The starting design was a nanobody directed at the protease inhibitor Inh from Wenxinia saemankumensis, sitting across several of the target's strands and a neighboring loop. The structures and binding effects reported here, however plausible, are predictions and not measurements.

Target sequence: MIVPPEPVELEAGLPFMGSWDCDGMARMTFRPDGYDQGGVVLTYAQLEEIVPGRMWGIVMTDGYVVTVEADGSDWLTWHSPQSGDTFRCRRIEEG

Starting nanobody, numbered sequentially along the chain: DVQLQASGGGSVQAGGSLRLSCVASQNINRFIFMGWYRQVPGSQRERVALIAHTFTEYAGSVEGRFTISRDNAKNSIYLQMNNLKPEDSAVYYCRADLLRAYWGQGTQVTVSS

In silico complex, binder last:
Amino acid sequence: MIVPPEPVELEAGLPFMGSWDCDGMARMTFRPDGYDQGGVVLTYAQLEEIVPGRMWGIVMTDGYVVTVEADGSDWLTWHSPQSGDTFRCRRIEEG
Amino acid sequence: DVQLQASGGGSVQAGGSLRLSCVASQNINRFIFMGWYRQVPGSQRERVALIAHTFTEYAGSVEGRFTISRDNAKNSIYLQMNNLKPEDSAVYYCRADLLRAYWGQGTQVTVSS
């Protein structure tokens, strides 16, 4: 019997936190407690810092994987190793 | 399912240059990153250079001397190695990450003083 991993929370201060306009895709929002991809909400299973301060692998509890390249600027590169899609995203300011 | 073919190694005198190539069996923009690693017998494989979608990184010992680049049309990455030193002698391996790491077979670089 396969048991799904328990959800984890991520640090709020990570450079990829917040909402992003990824041209050609729906809005992407990373919150400490979950990831919203165009209205589909997923919870986190694991965070791997692939390159310190620059690149992370994010594994969701359902097995979905996203990698992000971020440096704290208003830009994010979003990548799905499962689909092969890569998008350049601009931070969306709230308020 | 992912195959990597590294080439371009050889023998060169200190101060010389070599260019390594790595050809992937599929579209390299699908990978999370690619990179070059090297290994001397009896030591762990060490990362030399990494290329992601928006940035590159280098080991401190090669920064300023080595340049990693990619050519999506040829499904290839390259390592331009300038100002080679005897300490750079090693087997160089190409790596690509998708859902796991994939490795090429390696290419020998030998730098004589």

CDR2 made much of the interface. Its His53 and Thr54 hydrogen-bonded to target Glu69 through both backbone and side chain, while Phe55 lay against target Val51, Arg54, Met55 and Glu69. In CDR1, Arg30 met target His79, Ile32 rested on target Thr67 and Pro81, and Phe33 covered target Ile50 and Met55. Leu98 and Leu99 of CDR3 also reached target Pro81.

The first design, N29G+R30H, gave a large predicted loss. Binder Asn29 had only grazed the target, whereas the Arg30 backbone had hydrogen-bonded to target His79. The mutant could not be placed reliably, so its contacts were unknown; glycine may have loosened CDR1.

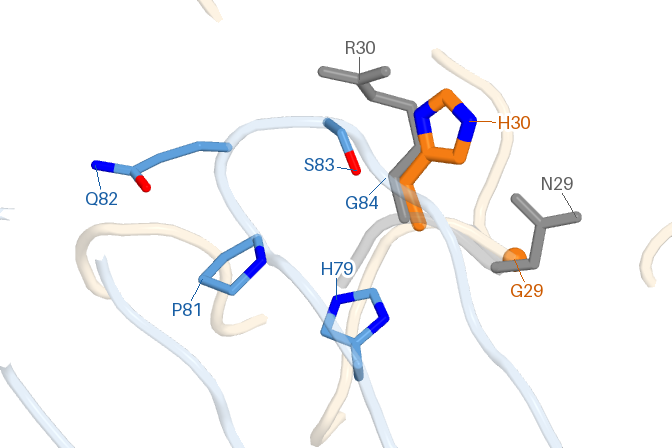
N29G+R30H overlaid on the earlier pose near target His79 and Gly84, with old side chains gray, new ones orange and target residues blue. In every panel, a dashed line is a polar contact in that particular model; the discussion ignores those that don't recur across predictions.

H53P+F55G was computed to be strongly unfavorable, with no dependable pose. Proline lacks the backbone NH and imidazole with which binder His53 could bond to target Glu69, and glycine has no side chain to cover target Val51 and Met55. Either change could have undermined CDR2.

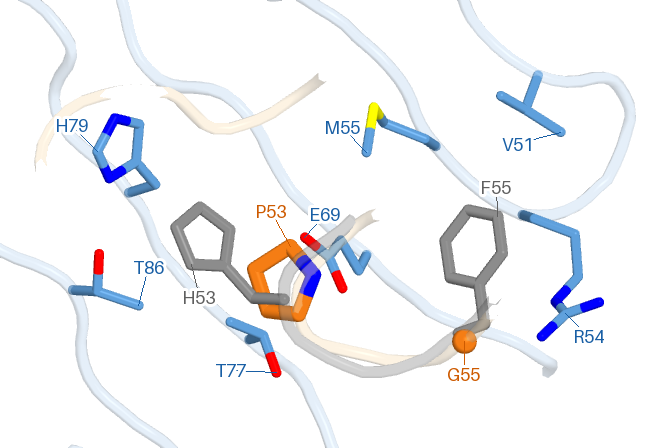
H53P+F55G overlaid on the earlier pose, around target Val51, Met55, Glu69 and His79.

For F33W+H53Y, the predicted effect was sharply negative, and the binding mode was uncertain. Both mutations enlarged rings that already touched the target, at its Ile50 and Met55 and around its Thr77, His79 and Thr86, so crowding was a possible cause.

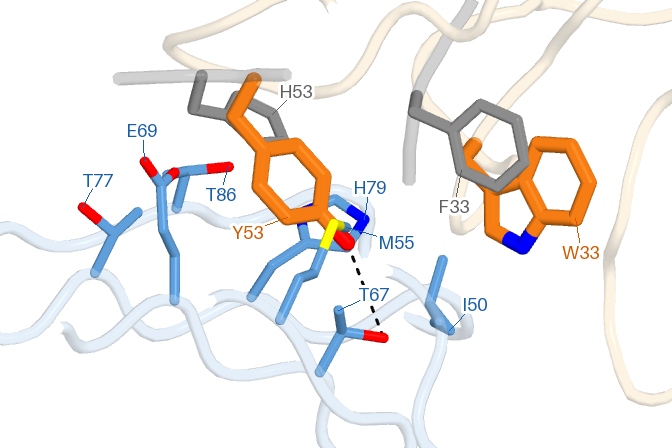
F33W+H53Y with target Ile50, Met55, Glu69 and His79.

I32H+F55W was predicted to destabilize the complex severely. A polar ring replaced the aliphatic chain lying on target Thr67 and Pro81, and a bulkier ring faced target Val51 and Met55. Without a trustworthy pose, neither could be singled out.

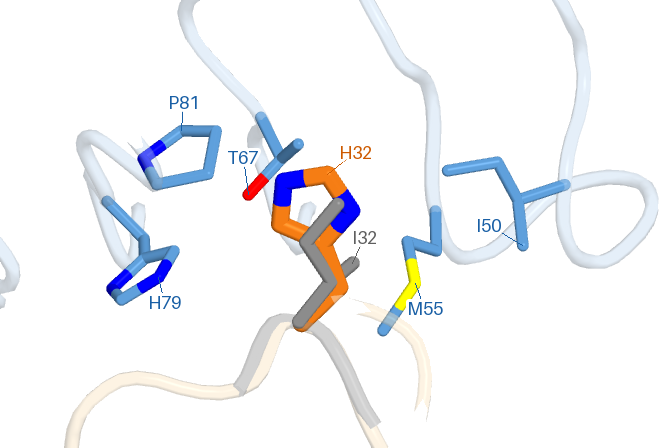
I32H overlaid on the earlier pose, beside target Thr67 and Pro81.

L50P+A52S was predicted to be highly deleterious and left the placement unresolved. Binder Leu50 had leaned on target Val51, and Ala52 had just brushed target Met55 and Glu69. Proline might have distorted the strand leading into CDR2, while serine put a hydroxyl near a nonpolar side chain.

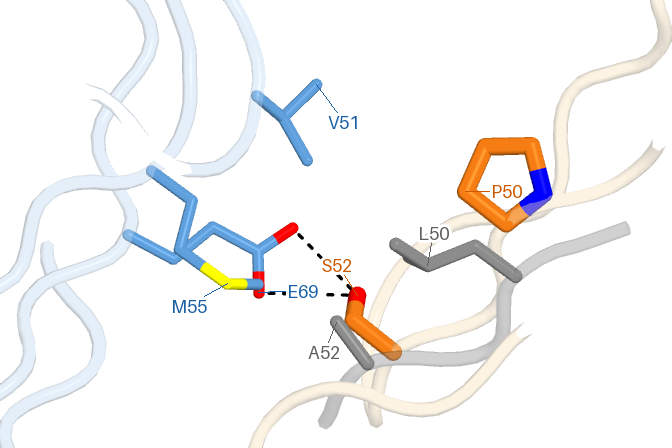
L50P+A52S near target Val51, Met55 and Glu69.

H53R+F55L brought a clear predicted loss, with no reliable pose. Arginine might seem a natural partner for target Glu69, but its long chain may not fit where the compact histidine sat among target Thr77, His79 and Thr86. Leucine kept binder position 55 hydrophobic, and its own effect could not be separated.

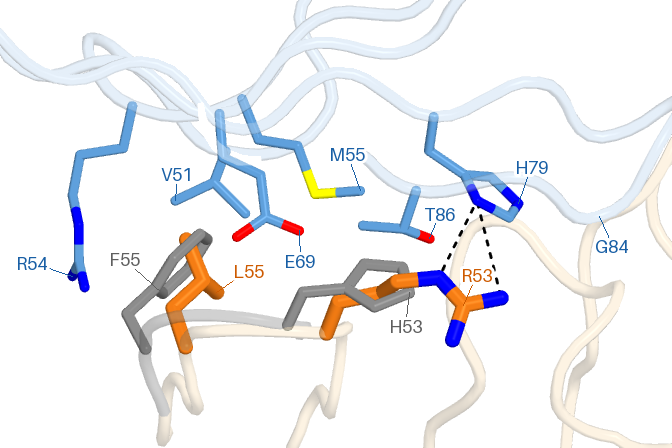
H53R+F55L among target Val51, Met55, Glu69 and His79.

F33I+H53N was computed to be very unfavorable, and no convincing complex emerged. Isoleucine offered a smaller nonpolar surface to target Ile50 and Met55. Asparagine can mimic some of histidine's hydrogen bonding, but perhaps not its ring packing against target His79.

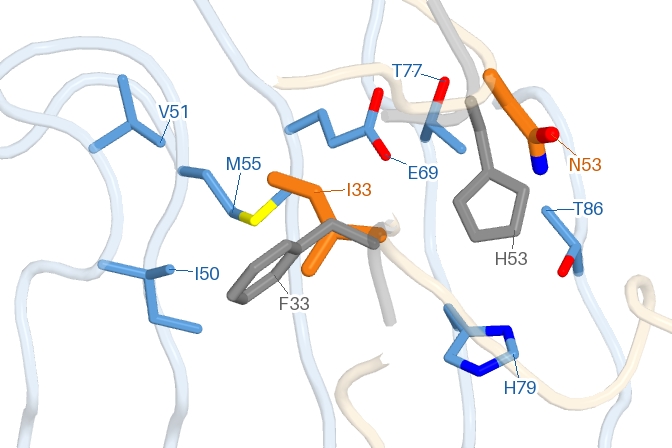
F33I+H53N overlaid on the earlier pose, with target Ile50, Met55, Glu69 and His79.

The predicted effect of R30K+F33Y was strongly negative, although both mutations were conservative. Lysine kept the charge near target Gly84, and tyrosine added a hydroxyl near the nonpolar target Ile50 and Met55. Burying that hydroxyl might have been costly, but the pose was too uncertain to tell.

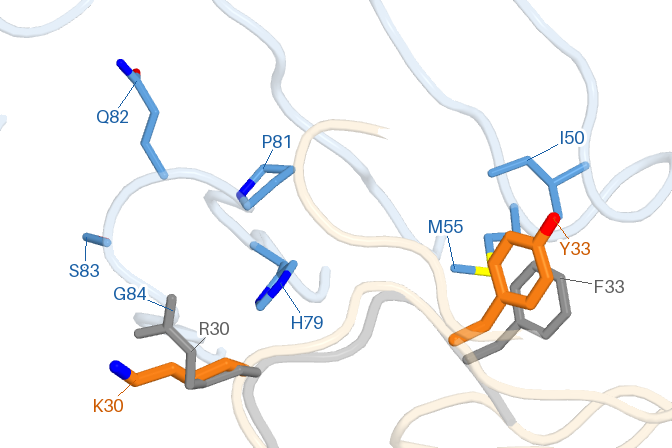
R30K+F33Y beside target Ile50, Met55, His79 and Gly84.

R30N+H53N produced a large predicted loss and no settled pose. It shortened the side chain that had lain on target Gly84 and again removed the imidazole beside target Glu69. Every design replacing binder His53 had now lost ground, suggesting that it mattered, though it was never mutated alone.

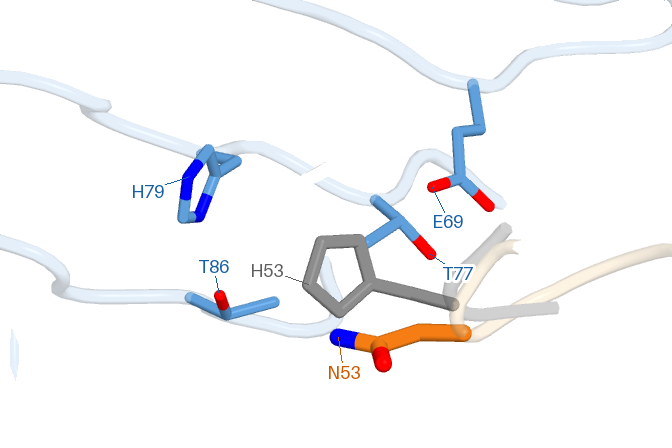
H53N overlaid on the earlier pose, among target Glu69, Thr77, His79 and Thr86.

L50V+L98N was predicted to destabilize the complex greatly. Valine has less reach toward target Val51, and asparagine is a polar substitute for a leucine resting on target Pro81. Weaker hydrophobic contact was a plausible reason, though no firm pose supported it.

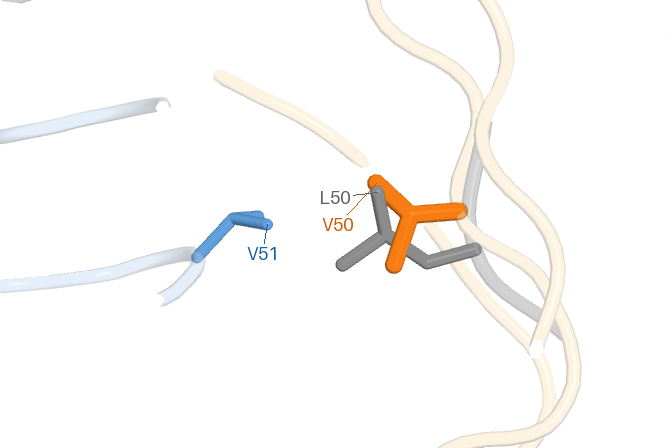
L50V next to target Val51.

L50M+F55Y was predicted to be markedly deleterious, again with uncertain placement. Both original residues had touched target Val51. Methionine is more flexible than leucine and tyrosine is longer and more polar than phenylalanine, so either might have fitted that patch less well.

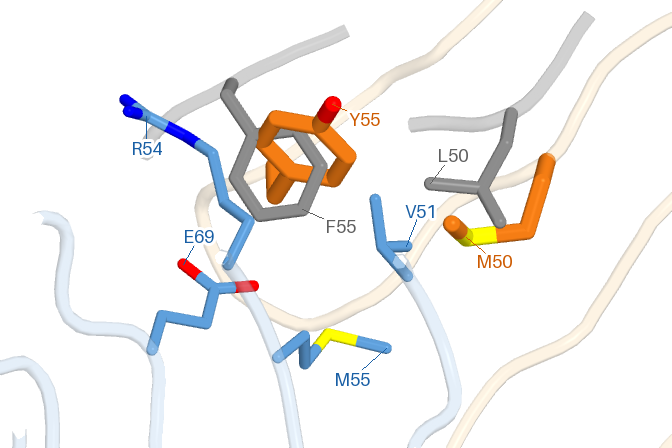
L50M+F55Y facing target Val51, Arg54, Met55 and Glu69.

F33I+F55L gave a large predicted gain and became the working design. Binder Ile33 kept the contact with target Ile50 but not Met55. Binder Leu55 retained all of the phenylalanine's partners and added a backbone hydrogen bond to target Glu69. Binder Ala52 now packed against target Met55 and Glu69, and Arg30 hydrogen-bonded to the target Pro81 backbone. In exchange, binder Arg30 left target Gly84, Leu50 left target Val51, and His53 lost its side-chain bond to target Glu69.

The smaller side chains may have let CDR2 settle closer. Each mutation had appeared earlier in a losing design that also replaced His53, which further suggested a need for that histidine.

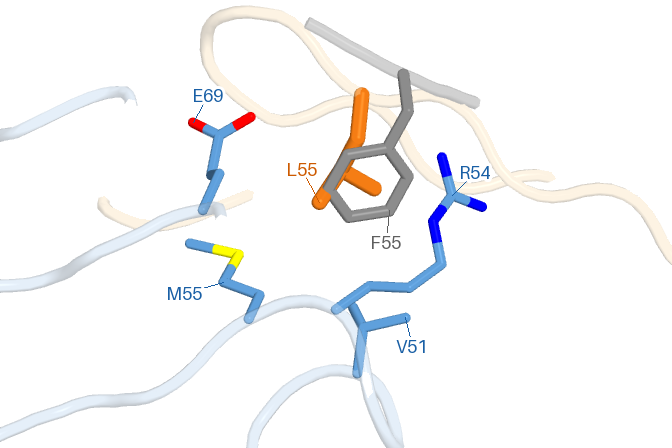
F55L against target Val51, Arg54, Met55 and Glu69.

On this new background, T54V+L98I was computed to be strongly unfavorable, with no reliable pose. Binder Leu98 had by then only grazed target Pro81, whereas Thr54 hydrogen-bonded to target Thr77. Valine has threonine's shape without its hydroxyl, making the loss of that bond a plausible cause.

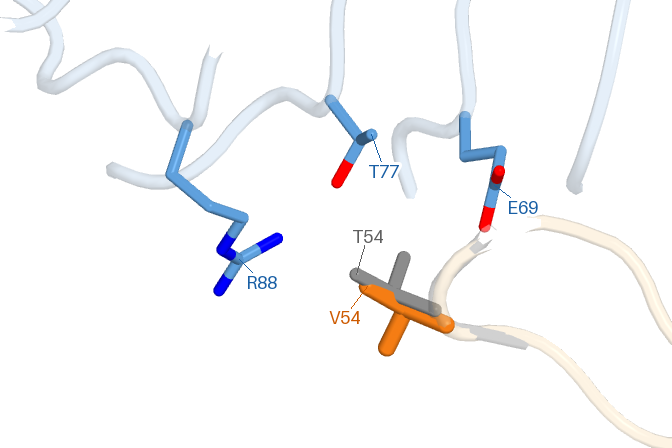
T54V near target Glu69, Thr77 and Arg88.

R30I+I33D led to a steep predicted loss and an unresolved pose. Isoleucine cannot make the side-chain hydrogen bond that binder Arg30 gave to the target Pro81 backbone, and aspartate brought a charge to the nonpolar patch at target Ile50. Both were likely mismatches.

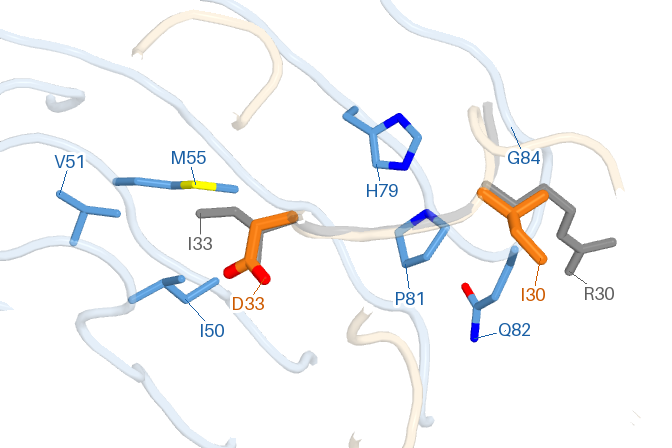
R30I+I33D overlaid on the earlier pose, near target Ile50, Met55 and Pro81.

For N29T+T54Y, the predicted effect was clearly negative. Binder Thr29 made a backbone hydrogen bond to target His79, which the asparagine had scarcely touched. Binder Tyr54 kept the backbone bond to target Glu69 and packed on target Thr77 and Arg88, but lost the hydrogen bond to Thr77. The added contacts apparently did not compensate for a small, well-placed hydroxyl.

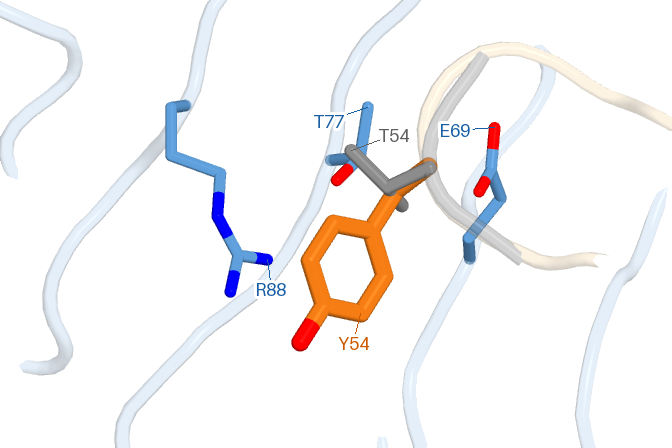
T54Y with target Glu69, Thr77 and Arg88.

R30H+T54S was predicted to be plainly beneficial and became the working design, retaining Ile33 and Leu55. Binder His30 gave up the backbone bond to target His79, but kept the bond to the target Pro81 backbone and packed on target Ser83 and Gly84. Binder Ser54 preserved threonine's contacts and added a side-chain hydrogen bond to target Glu69, perhaps because its hydroxyl could turn more freely. Either mutation could have driven the gain. The earlier loss with R30H may have reflected its partner N29G or the different background.

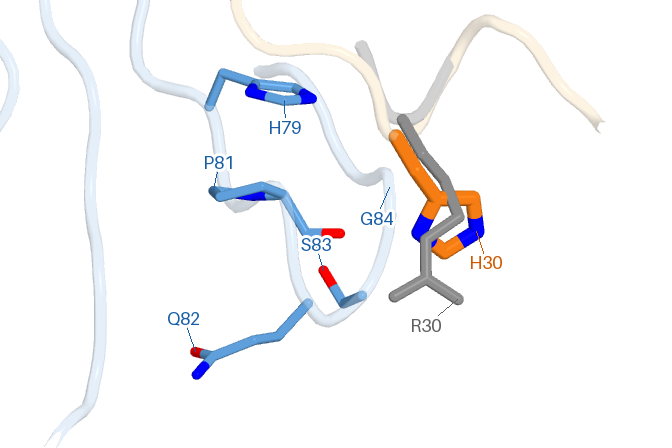
R30H beside target Pro81, Ser83 and Gly84.

H30M+A52G was predicted to destabilize the complex substantially. Binder Met30 still lay on target Ser83 and Gly84 but had no hydrogen bond to Pro81. Binder Gly52 lost the contact with target Met55 and hardly reached Glu69, while Leu55 came away from target Val51. Both a polar anchor and a small packing group had gone, and either could explain the result.

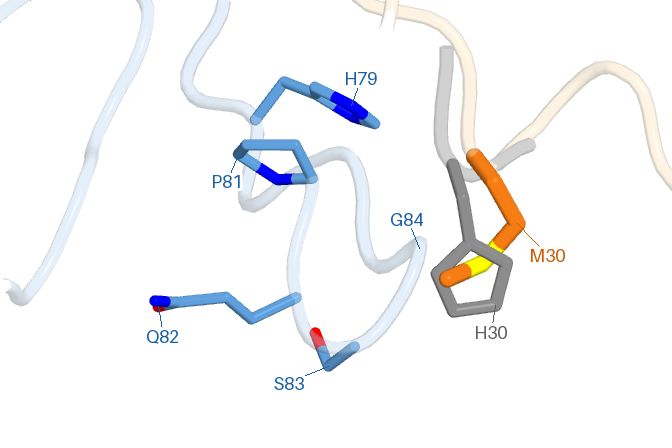
H30M near target Pro81, Ser83 and Gly84.

L55Y+T56I was computed to be clearly unfavorable. Binder Tyr55 kept the backbone bond to target Glu69 and still touched target Val51 and Arg54, but no longer packed on Met55 or Glu69. Binder Ile56 lost the backbone bond that threonine had made to target Arg54. The salt bridge from binder Glu57 to that arginine also disappeared, as did the packing of Ala52 on target Glu69, suggesting that the bulkier pair displaced CDR2.

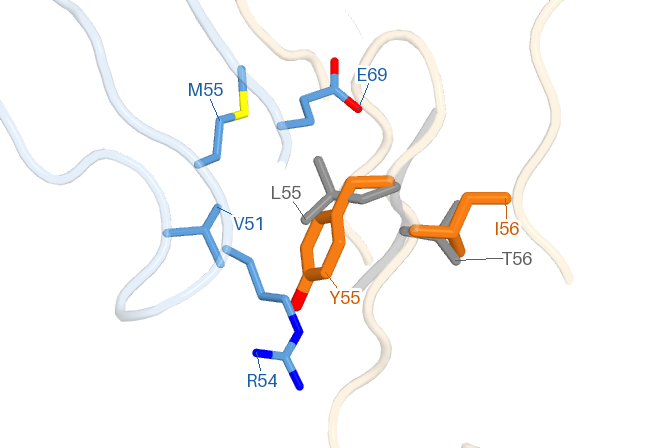
L55Y+T56I beside target Val51, Arg54, Met55 and Glu69.

The best design overall combined R30H+F33I+T54S+F55L. It had a confidently modelled interface and a large predicted gain over the start.

Final sequence: DVQLQASGGGSVQAGGSLRLSCVASQNINHFIIMGWYRQVPGSQRERVALIAHSLTEYAGSVEGRFTISRDNAKNSIYLQMNNLKPEDSAVYYCRADLLRAYWGQGTQVTVSS

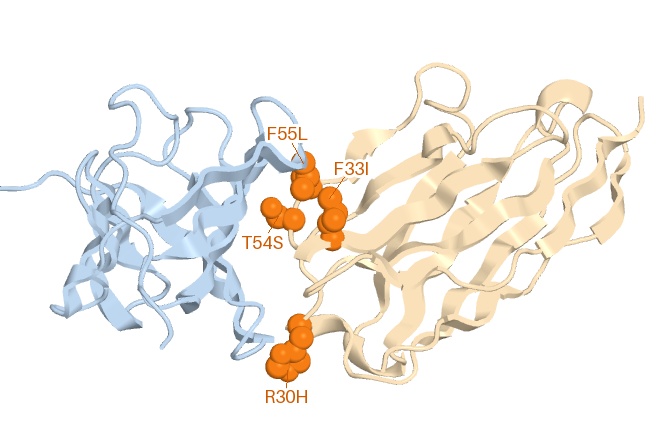
The final complex, with the target pale blue, the binder pale orange and the mutated side chains as orange spheres.

For this target, the predictions favored a close-fitting CDR2, with the backbone of binder positions 53 to 55 hydrogen-bonded to target Glu69. They favored histidine at 53, which in the final model bonded to target His79 and Thr86, and a small hydroxyl at 54 for target Glu69 and Thr77. Ala52 and Leu55 supplied compact nonpolar groups against target Met55, while Thr56 and Glu57 held target Arg54. In CDR1, the preferred residues were a hydrogen-bond donor such as histidine at 30 for the target Pro81 backbone, and isoleucines at 32 and 33 for target Thr67, Pro81, Ile50 and Met55.

Because all mutations came in pairs, these preferences were inferences. With that limit, the predictions argued against replacing binder His53, placing larger aromatics at 33 or 55, putting a charge at 33, losing the small hydroxyl at 54, and introducing glycine or proline in or beside the contacting loops.